Sequence Changes in a Minibinder against Transglycosylase

The target is Transglycosylase: MTDLVKCDRCGTPFSIQTAGIRSTWSGDYMVQYFTCPGCHHRYQILTTDTELRQTVQQHKKIAAKIRMGKSKNFRPGTLKKYQAEMEKLEAEQKKRRDELMDKGNEILAQLGEE

The starting minibinder is: SKKEIDRRLMKQVRAEVRKKAKKALKLKRKAKGDSPKARFALSMYNAVMDEMEEMVILYTAFLGDPKFAKEMEDILEEVEAQ

Predicted complex (target, then binder):
């Protein structure tokens, strides 16, 4: 199975697995990225801050309620309520992720040069 | 391209989640009973499940693919059901 991507900047084909996913911290921000081996451009995967990371615990709680509802045959209205809460949380997580994208790019641009 | 990169990331995440799921099932089998070895295996099982769920949450929220998100949740449910 081929896992190659083509760098949008230099055209070098490479594997994300071989390039490696790396993490860097800047204050409360954590940025995950990988680097093109040909031109050394850093591709952001995601950026989180403390607020976004804390939503992971909320996500776990709601997911557990949904799993319990399926296992225990909760009333359809109760299960639908939990699923709506999950959709709302996922939307908030996506919004926060999008808000952090520019900050993540700023952090990667300031990271040491090759 | 971004679409190709996201597809490759989903494949990598899927592989890692399935690897952790296999480890969790093996630990769950060892965690039966009250021996010190079983209690240790239960602790390791809980840690692996926690890591797996956090990984699923972060990457499925990032990728924004509902089909992939459901696939990852189904894996978690399967491990817990056994």
């Amino acid at each position: 199975m081929t896992d190659l991507v083509k760098c949008d900047r230099c055209g070098t084909p490479f594997s994300i697995q071989t390039a490696g996913i790396r993490s860097t911290w800047s204050g409360d921000y954590m940025v995950q990225y990988f680097t093109c081996p040909g031109c050394h451009h850093r591709y952001q995967i995601l950026t989180t801050d403390t607020e976004l990371r804390q939503t992971v615990q909320q996500h776990k709680k709601i997911a557990a309620k949904i799993r319990m509802g399926k296992s225990k045959n909760f009333r359809p209205g109760t299960l639908k309520k939990y699923q709506a809460e999950m959709e709302k949380l996922e939307a908030e997580q996506k919004k926060r992720r999008d808000e952090l994208m520019d900050k993540g790019n700023e952090i990667l641009a300031q990271l040491g040069e090759e | 391209s971004k679409k190709e990169i996201d597809r490759r990331l989903m494949k990598q995440v899927r592989a890692e989640v399935r690897k952790k799921a296999k480890k969790a099932l093996k630990l769950k089998r060892k965690a039966k009973g009250d021996s010190p070895k079983a209690r240790f295996a239960l602790s390791m099982y809980n840690a692996v499940m926690d890591e797996m769920e956090e990984m699923v949450i972060l990457y499925t929220a990032f990728l924004g693919d509902p089909k992939f998100a459901k696939e990852m949740e189904d894996i978690l449910e399967e491990v817990e059901a056994q």

Every structure here is predicted, and every statement about binding is inferred from those models rather than measured.

The first variant, I5M/R8F, alters helix 1, where binder I5 rests on target V5 and F34, and binder R8 forms a salt bridge with target D3 and hydrogen bonds to the nearby backbone. Its predicted binding outlook is neutral. M5 meets target F34 and Y43, and F8 lies against target V5 and I16, so nonpolar packing may offset the lost polar bonds. The start remains the running best.

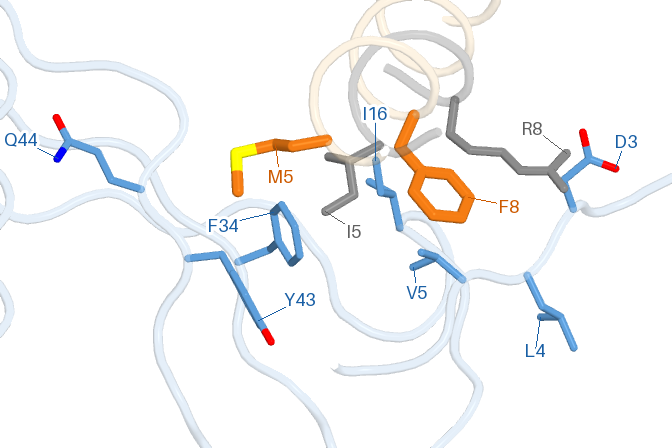
I5M/R8F near target D3, V5, I16, F34 and Y43, with old side chains gray, new ones orange and target residues blue. Throughout, dashed lines are the polar contacts of just the one model drawn; the text counts only contacts that most of the models share.

E77R reverses a charge in binder helix 3, where the glutamate touches target R67 and pairs with target K70. Predicted binding holds steady versus the running best. The arginine lies against R67 despite their like charges, suggesting that this site contributes little.

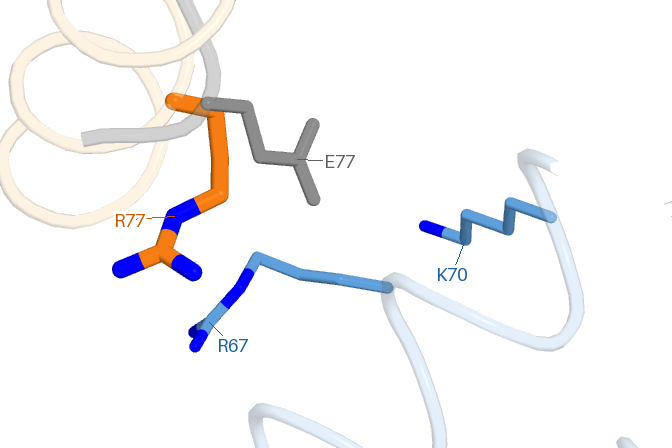
E77R beside target R67 and K70.

In binder helix 2, E53 and E54 form salt bridges with target R67 and K60, respectively. Consider E53Q/E54K, which tends to worsen modelled binding. No reliable pose emerges, but removing both acids and adding a lysine plausibly spoils the match to this basic target helix.

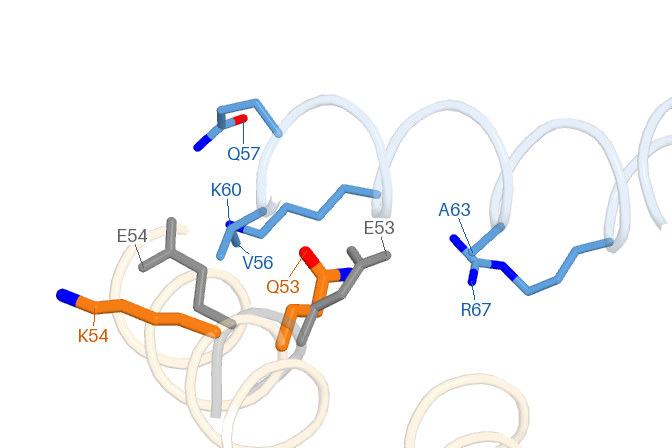
E53Q/E54K near target V56, K60 and R67.

L9E puts an acid in binder helix 1, where the leucine nestles against target I16 and I45. The computed outlook for binding is negative. The binder cannot be placed with confidence; burying a charge against these nonpolar residues is the probable cost.

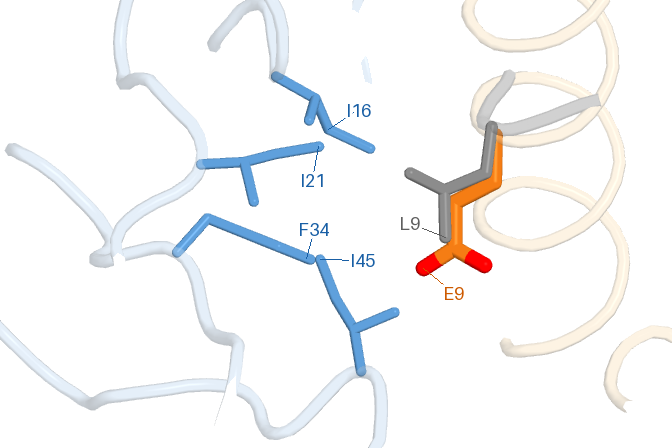
L9E laid onto the earlier design's pose, near target I16, I21, F34 and I45.

K11H replaces a helix 1 lysine that has no consistent contact with the target. Binding is predicted to stay level with the running best. The histidine finds no steady partner either, which probably explains the indifference.

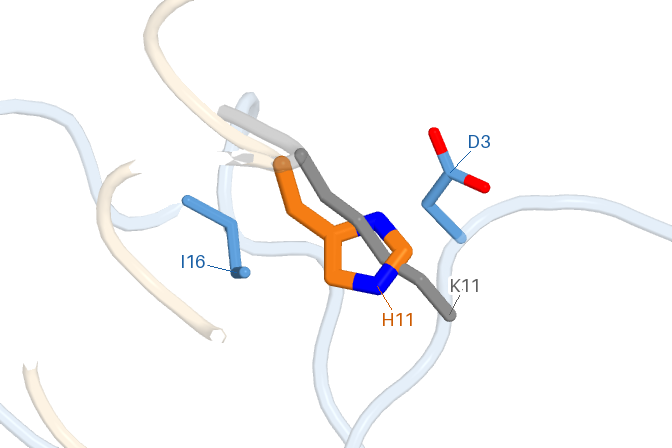
K11H near target D3 and I16, with the old binder laid onto the new pose.

Binder E77, which meets target R67 and K70, becomes an amide in E77Q, a change that tends to leave predicted binding alone. The glutamine only grazes K70. As with the arginine, the salt bridge appears dispensable.

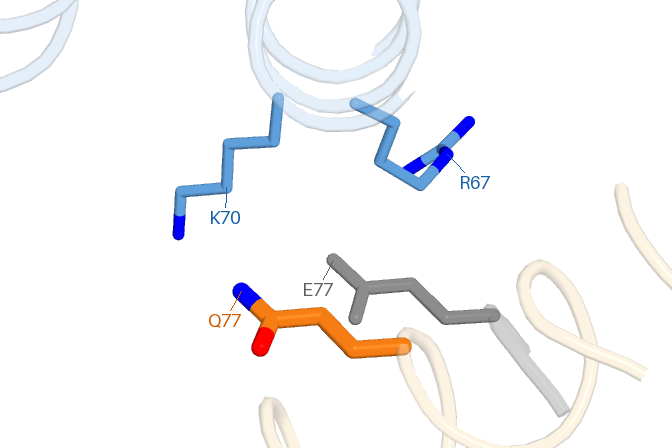
E77Q beside target R67 and K70.

R8D/Q12I replaces the binder arginine paired with target D3 and a helix 1 glutamine that only brushes target I16, Q17 and I21. The predicted binding outlook is positive, and this variant becomes the running best. Binder D8 touches target V5 and I16 and hydrogen-bonds to the latter's backbone, while I12 settles on target I16 and Q17. Binder E4 and R7 also gain bonds to the target backbone at K6 and L4. Better coverage of I16 may help, though neither change is tested alone.

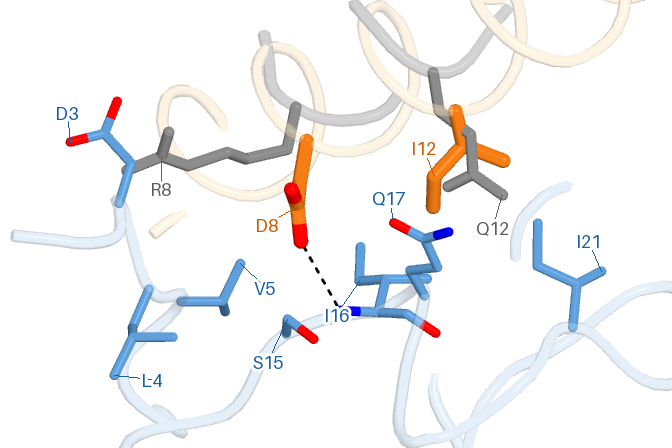
R8D/Q12I near target D3, V5, I16 and Q17.

D50N neutralizes a helix 2 aspartate that pairs with target K60. Computed binding holds steady versus the running best, so the change is not kept. The asparagine scarcely reaches K60, but binder E54 now leans on that lysine and may compensate.

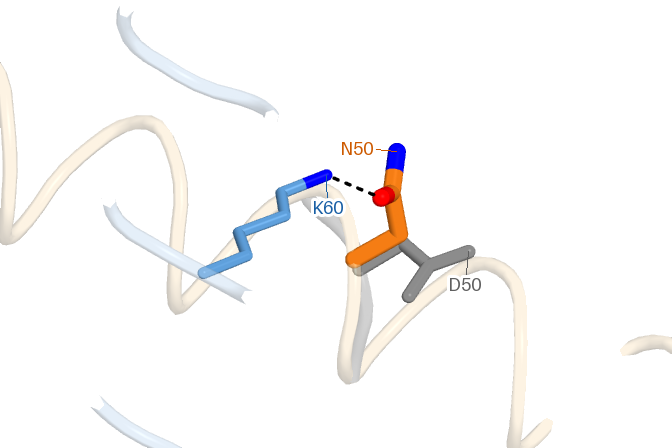
D50N beside target K60.

Further along helix 2, binder I57 contacts target V56 and H59, while binder Y59 hydrogen-bonds to target Q32 and rests on I45 and L46. Consider I57D/Y59F, which is predicted to worsen binding greatly. The models give no dependable pose. Phenylalanine lacks the hydrogen-bonding hydroxyl, but a charge forced against V56 seems the greater liability, although the pairing leaves this unproven.

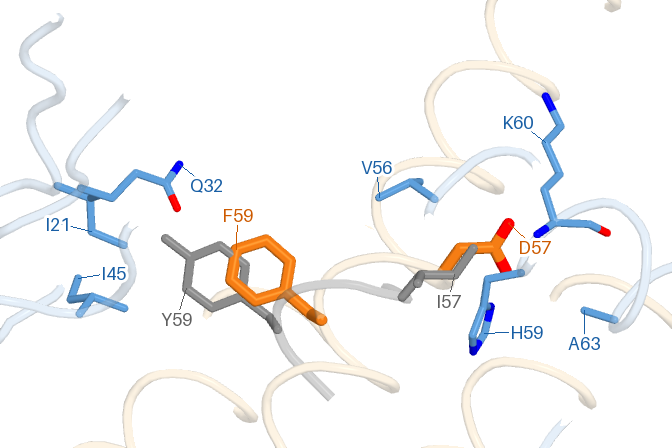
I57D/Y59F near target Q32, I45, V56 and H59.

L9K/I12V changes the binder leucine lying on target I16 and I45 and the isoleucine lying on target I16 and Q17. The modelled outlook for binding is negative. The pose shifts: K9 touches I45 and bonds to the backbone of target Q44, V12 meets target I21 and F34, and binder S1 and E4 lose contacts. Together with L9E, this suggests that position 9 is ill suited to either charge.

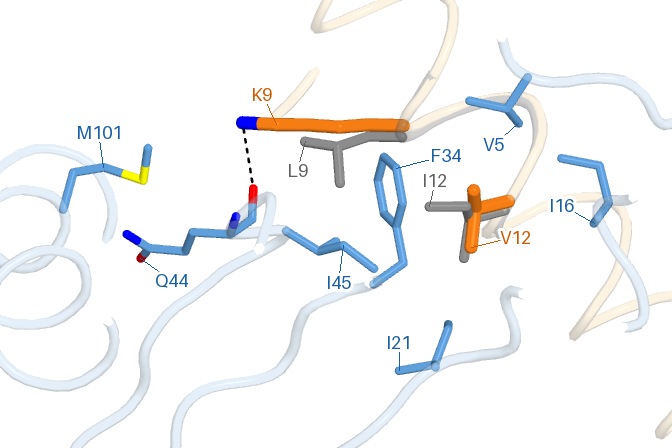
L9K/I12V near target I16, I21, F34, Q44 and I45, with the old binder laid onto the new pose.

I12S/A61Y replaces that same isoleucine and a helix 2 alanine whose backbone hydrogen-bonds to target R97. Predicted binding deteriorates versus the running best. S12 keeps target Q17 but loses I16, and Y61 reaches target K94 without the bond to R97. Lost nonpolar contact, an awkwardly large ring, or both could be responsible.

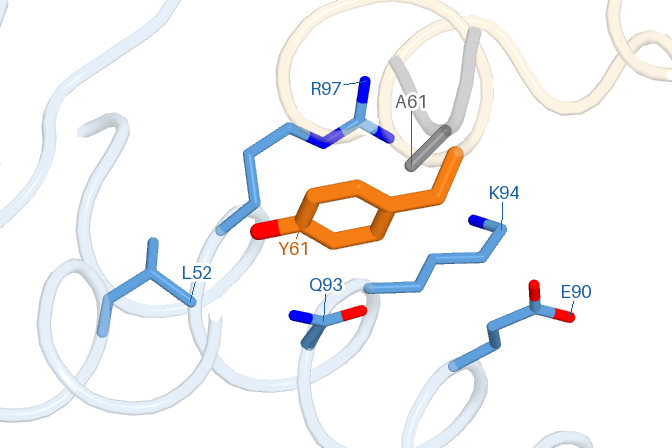
A61Y near target L52, Q93, K94 and R97.

Binder D8 bonds to the backbone of target I16, and binder Y59 to target Q32. Consider D8Q/Y59E, which tends to leave computed binding unchanged and is not carried forward. Q8 keeps the backbone bond and adds another at target D3, while E59 retains Q32 but gives up packing against target I45 and L46. The preserved hydrogen bonds may suffice, or a gain may cancel a loss.

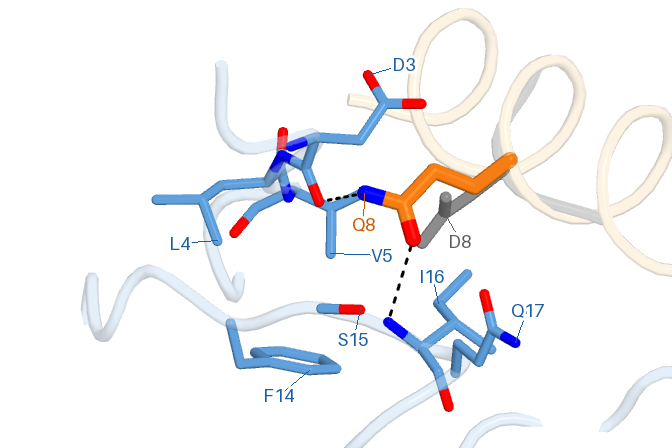
D8Q near target D3, V5 and I16.

E4W/E53Y puts aromatic rings in helices 1 and 2, where binder E4 touches target V5 and bonds to the K6 backbone, and binder E53 lies along target K60. The expected binding outlook is negative. W4 reaches target V5, F34 and Y43, and Y53 stays on K60, but the pose moves and binder I5 loses V5. The tryptophan may be competing for the surface that I5 occupies.

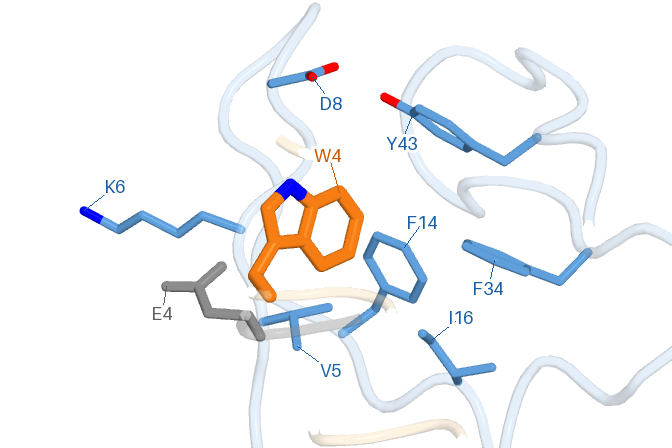
E4W near target V5, K6, F34 and Y43.

I5W/F62E enlarges the binder residue on target V5, F34 and Y43, and replaces a helix 2 phenylalanine touching target I45. Modelled binding stays level with the running best, which is retained. W5 extends to target D8 and I16, and E62 forms a salt bridge with target R97. These gains may balance the missing phenyl ring and the contacts lost by binder S1 and R7.

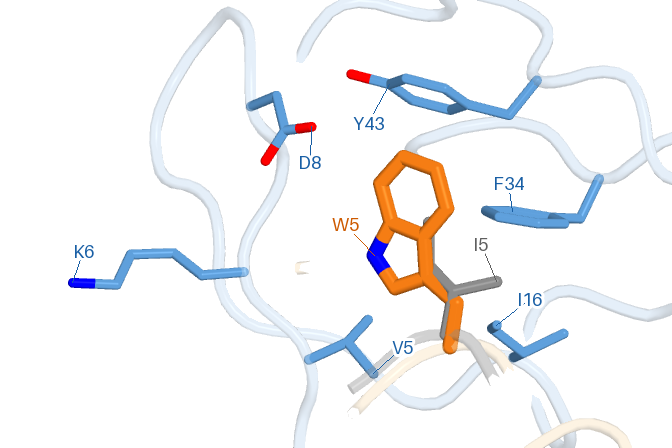
I5W near target V5, D8, I16, F34 and Y43.

Binder A61 engages target R97 through its backbone alone. Consider A61L, which is predicted to improve binding greatly and becomes the running best. The leucine keeps that hydrogen bond and fits against target Q93, K94 and R97, while binder L58 and F62 gain contact with target L52. Those long polar target side chains have nonpolar stems, which leucine probably covers where alanine falls short.

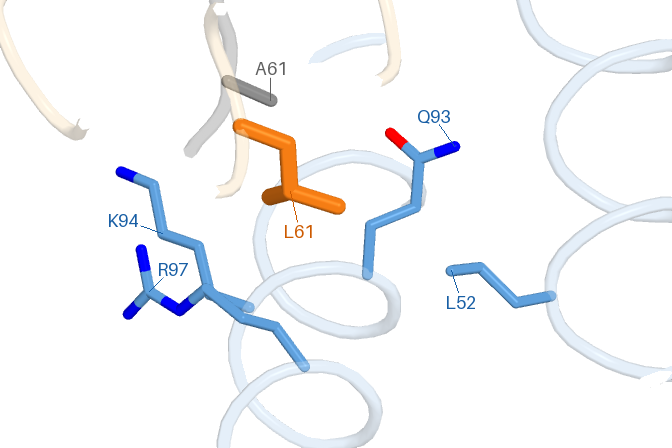
A61L among target L52, Q93, K94 and R97.

E53D/L61W shortens the binder acid contacting target K60 and R67, and enlarges the leucine lying against target Q93, K94 and R97. The predicted binding outlook is strongly negative. D53 keeps its partners. W61 retains Q93 and the backbone bond and meets target L52, but no longer packs against K94 or R97, and binder L58 loses target T48 and L52. Excess bulk at 61 is the likelier cause, consistent with the tyrosine variant, though neither ring is tested alone.

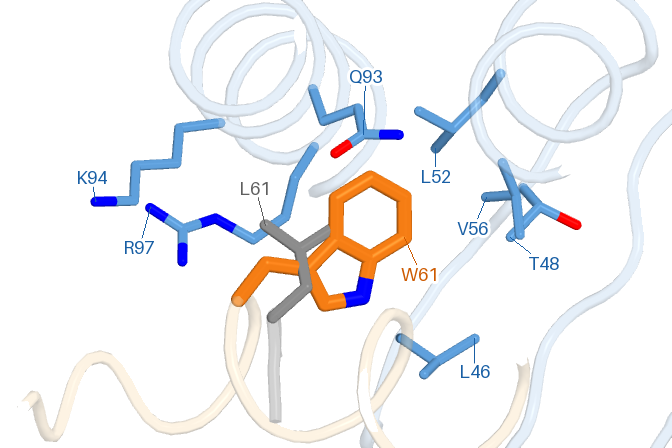
L61W near target T48, L52, Q93, K94 and R97.

M49F/E80D changes a helix 2 methionine with no stable target contact and a helix 3 glutamate paired with target R67. Computed binding improves over the running best, and both changes are carried forward. F49 now lies against R67, while D80 preserves the salt bridge. An aromatic ring suits an arginine neighbour and may supply the gain, but the shorter acid could also contribute.

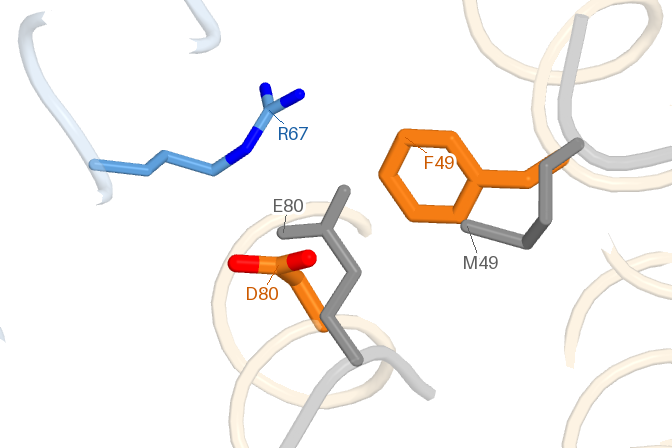
M49F/E80D beside target R67.

Binder E4 still contacts target V5 and K6, and binder F62 now sits among target L46, T47, L52, R97 and M101. Consider E4W/F62L, which tends to worsen predicted binding. W4 spreads over target V5, F14, F34 and Y43, binder S1 loses its hydrogen bonds, and binder I5 again leaves V5. L62 touches only target I45. Crowding at the start of helix 1 and thinner packing at 62 are both plausible causes.

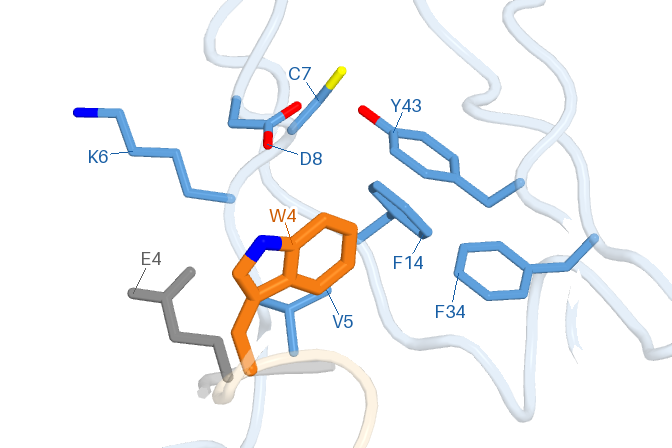
E4W near target V5, F14, F34 and Y43.

The best design overall carries R8D/Q12I/M49F/A61L/E80D and is predicted to bind far better than the start, with a confidently modelled interface: SKKEIDRDLMKIVRAEVRKKAKKALKLKRKAKGDSPKARFALSMYNAVFDEMEEMVILYTLFLGDPKFAKEMEDILEEVDAQ

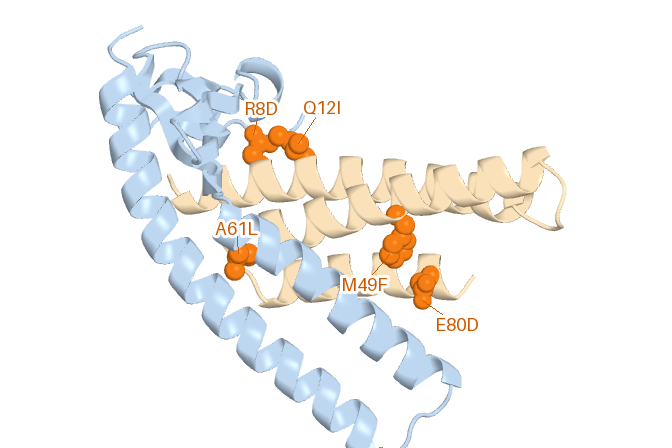
The final complex, with the target pale blue, the binder pale orange and side chains that differ from the start as orange spheres.

Against this target, the predictions favor nonpolar packing bordered by acids. In binder helix 1, positions 5, 9 and 12 suit hydrophobic side chains covering target V5, I16, F34 and I45, while position 8 accepts an aspartate or glutamine that bonds to the target backbone. In helix 2, binder I57, L58 and F62 cover the surface around target L46, L52 and V56, and position 59 offers a hydrogen bond to target Q32. The clearest single preference is leucine at 61, against target Q93, K94 and R97. Target K60 and R67 are best met by acids at binder 53 and 54, with phenylalanine at 49 and aspartate at 80 favored as a pair; the charges at 50 and 77 matter less. The predictions disfavor a charge at binder position 9 and, on the weaker evidence of paired changes, an acid at 57, a lysine at 54, a serine at 12 and large aromatic rings at 4 or 61.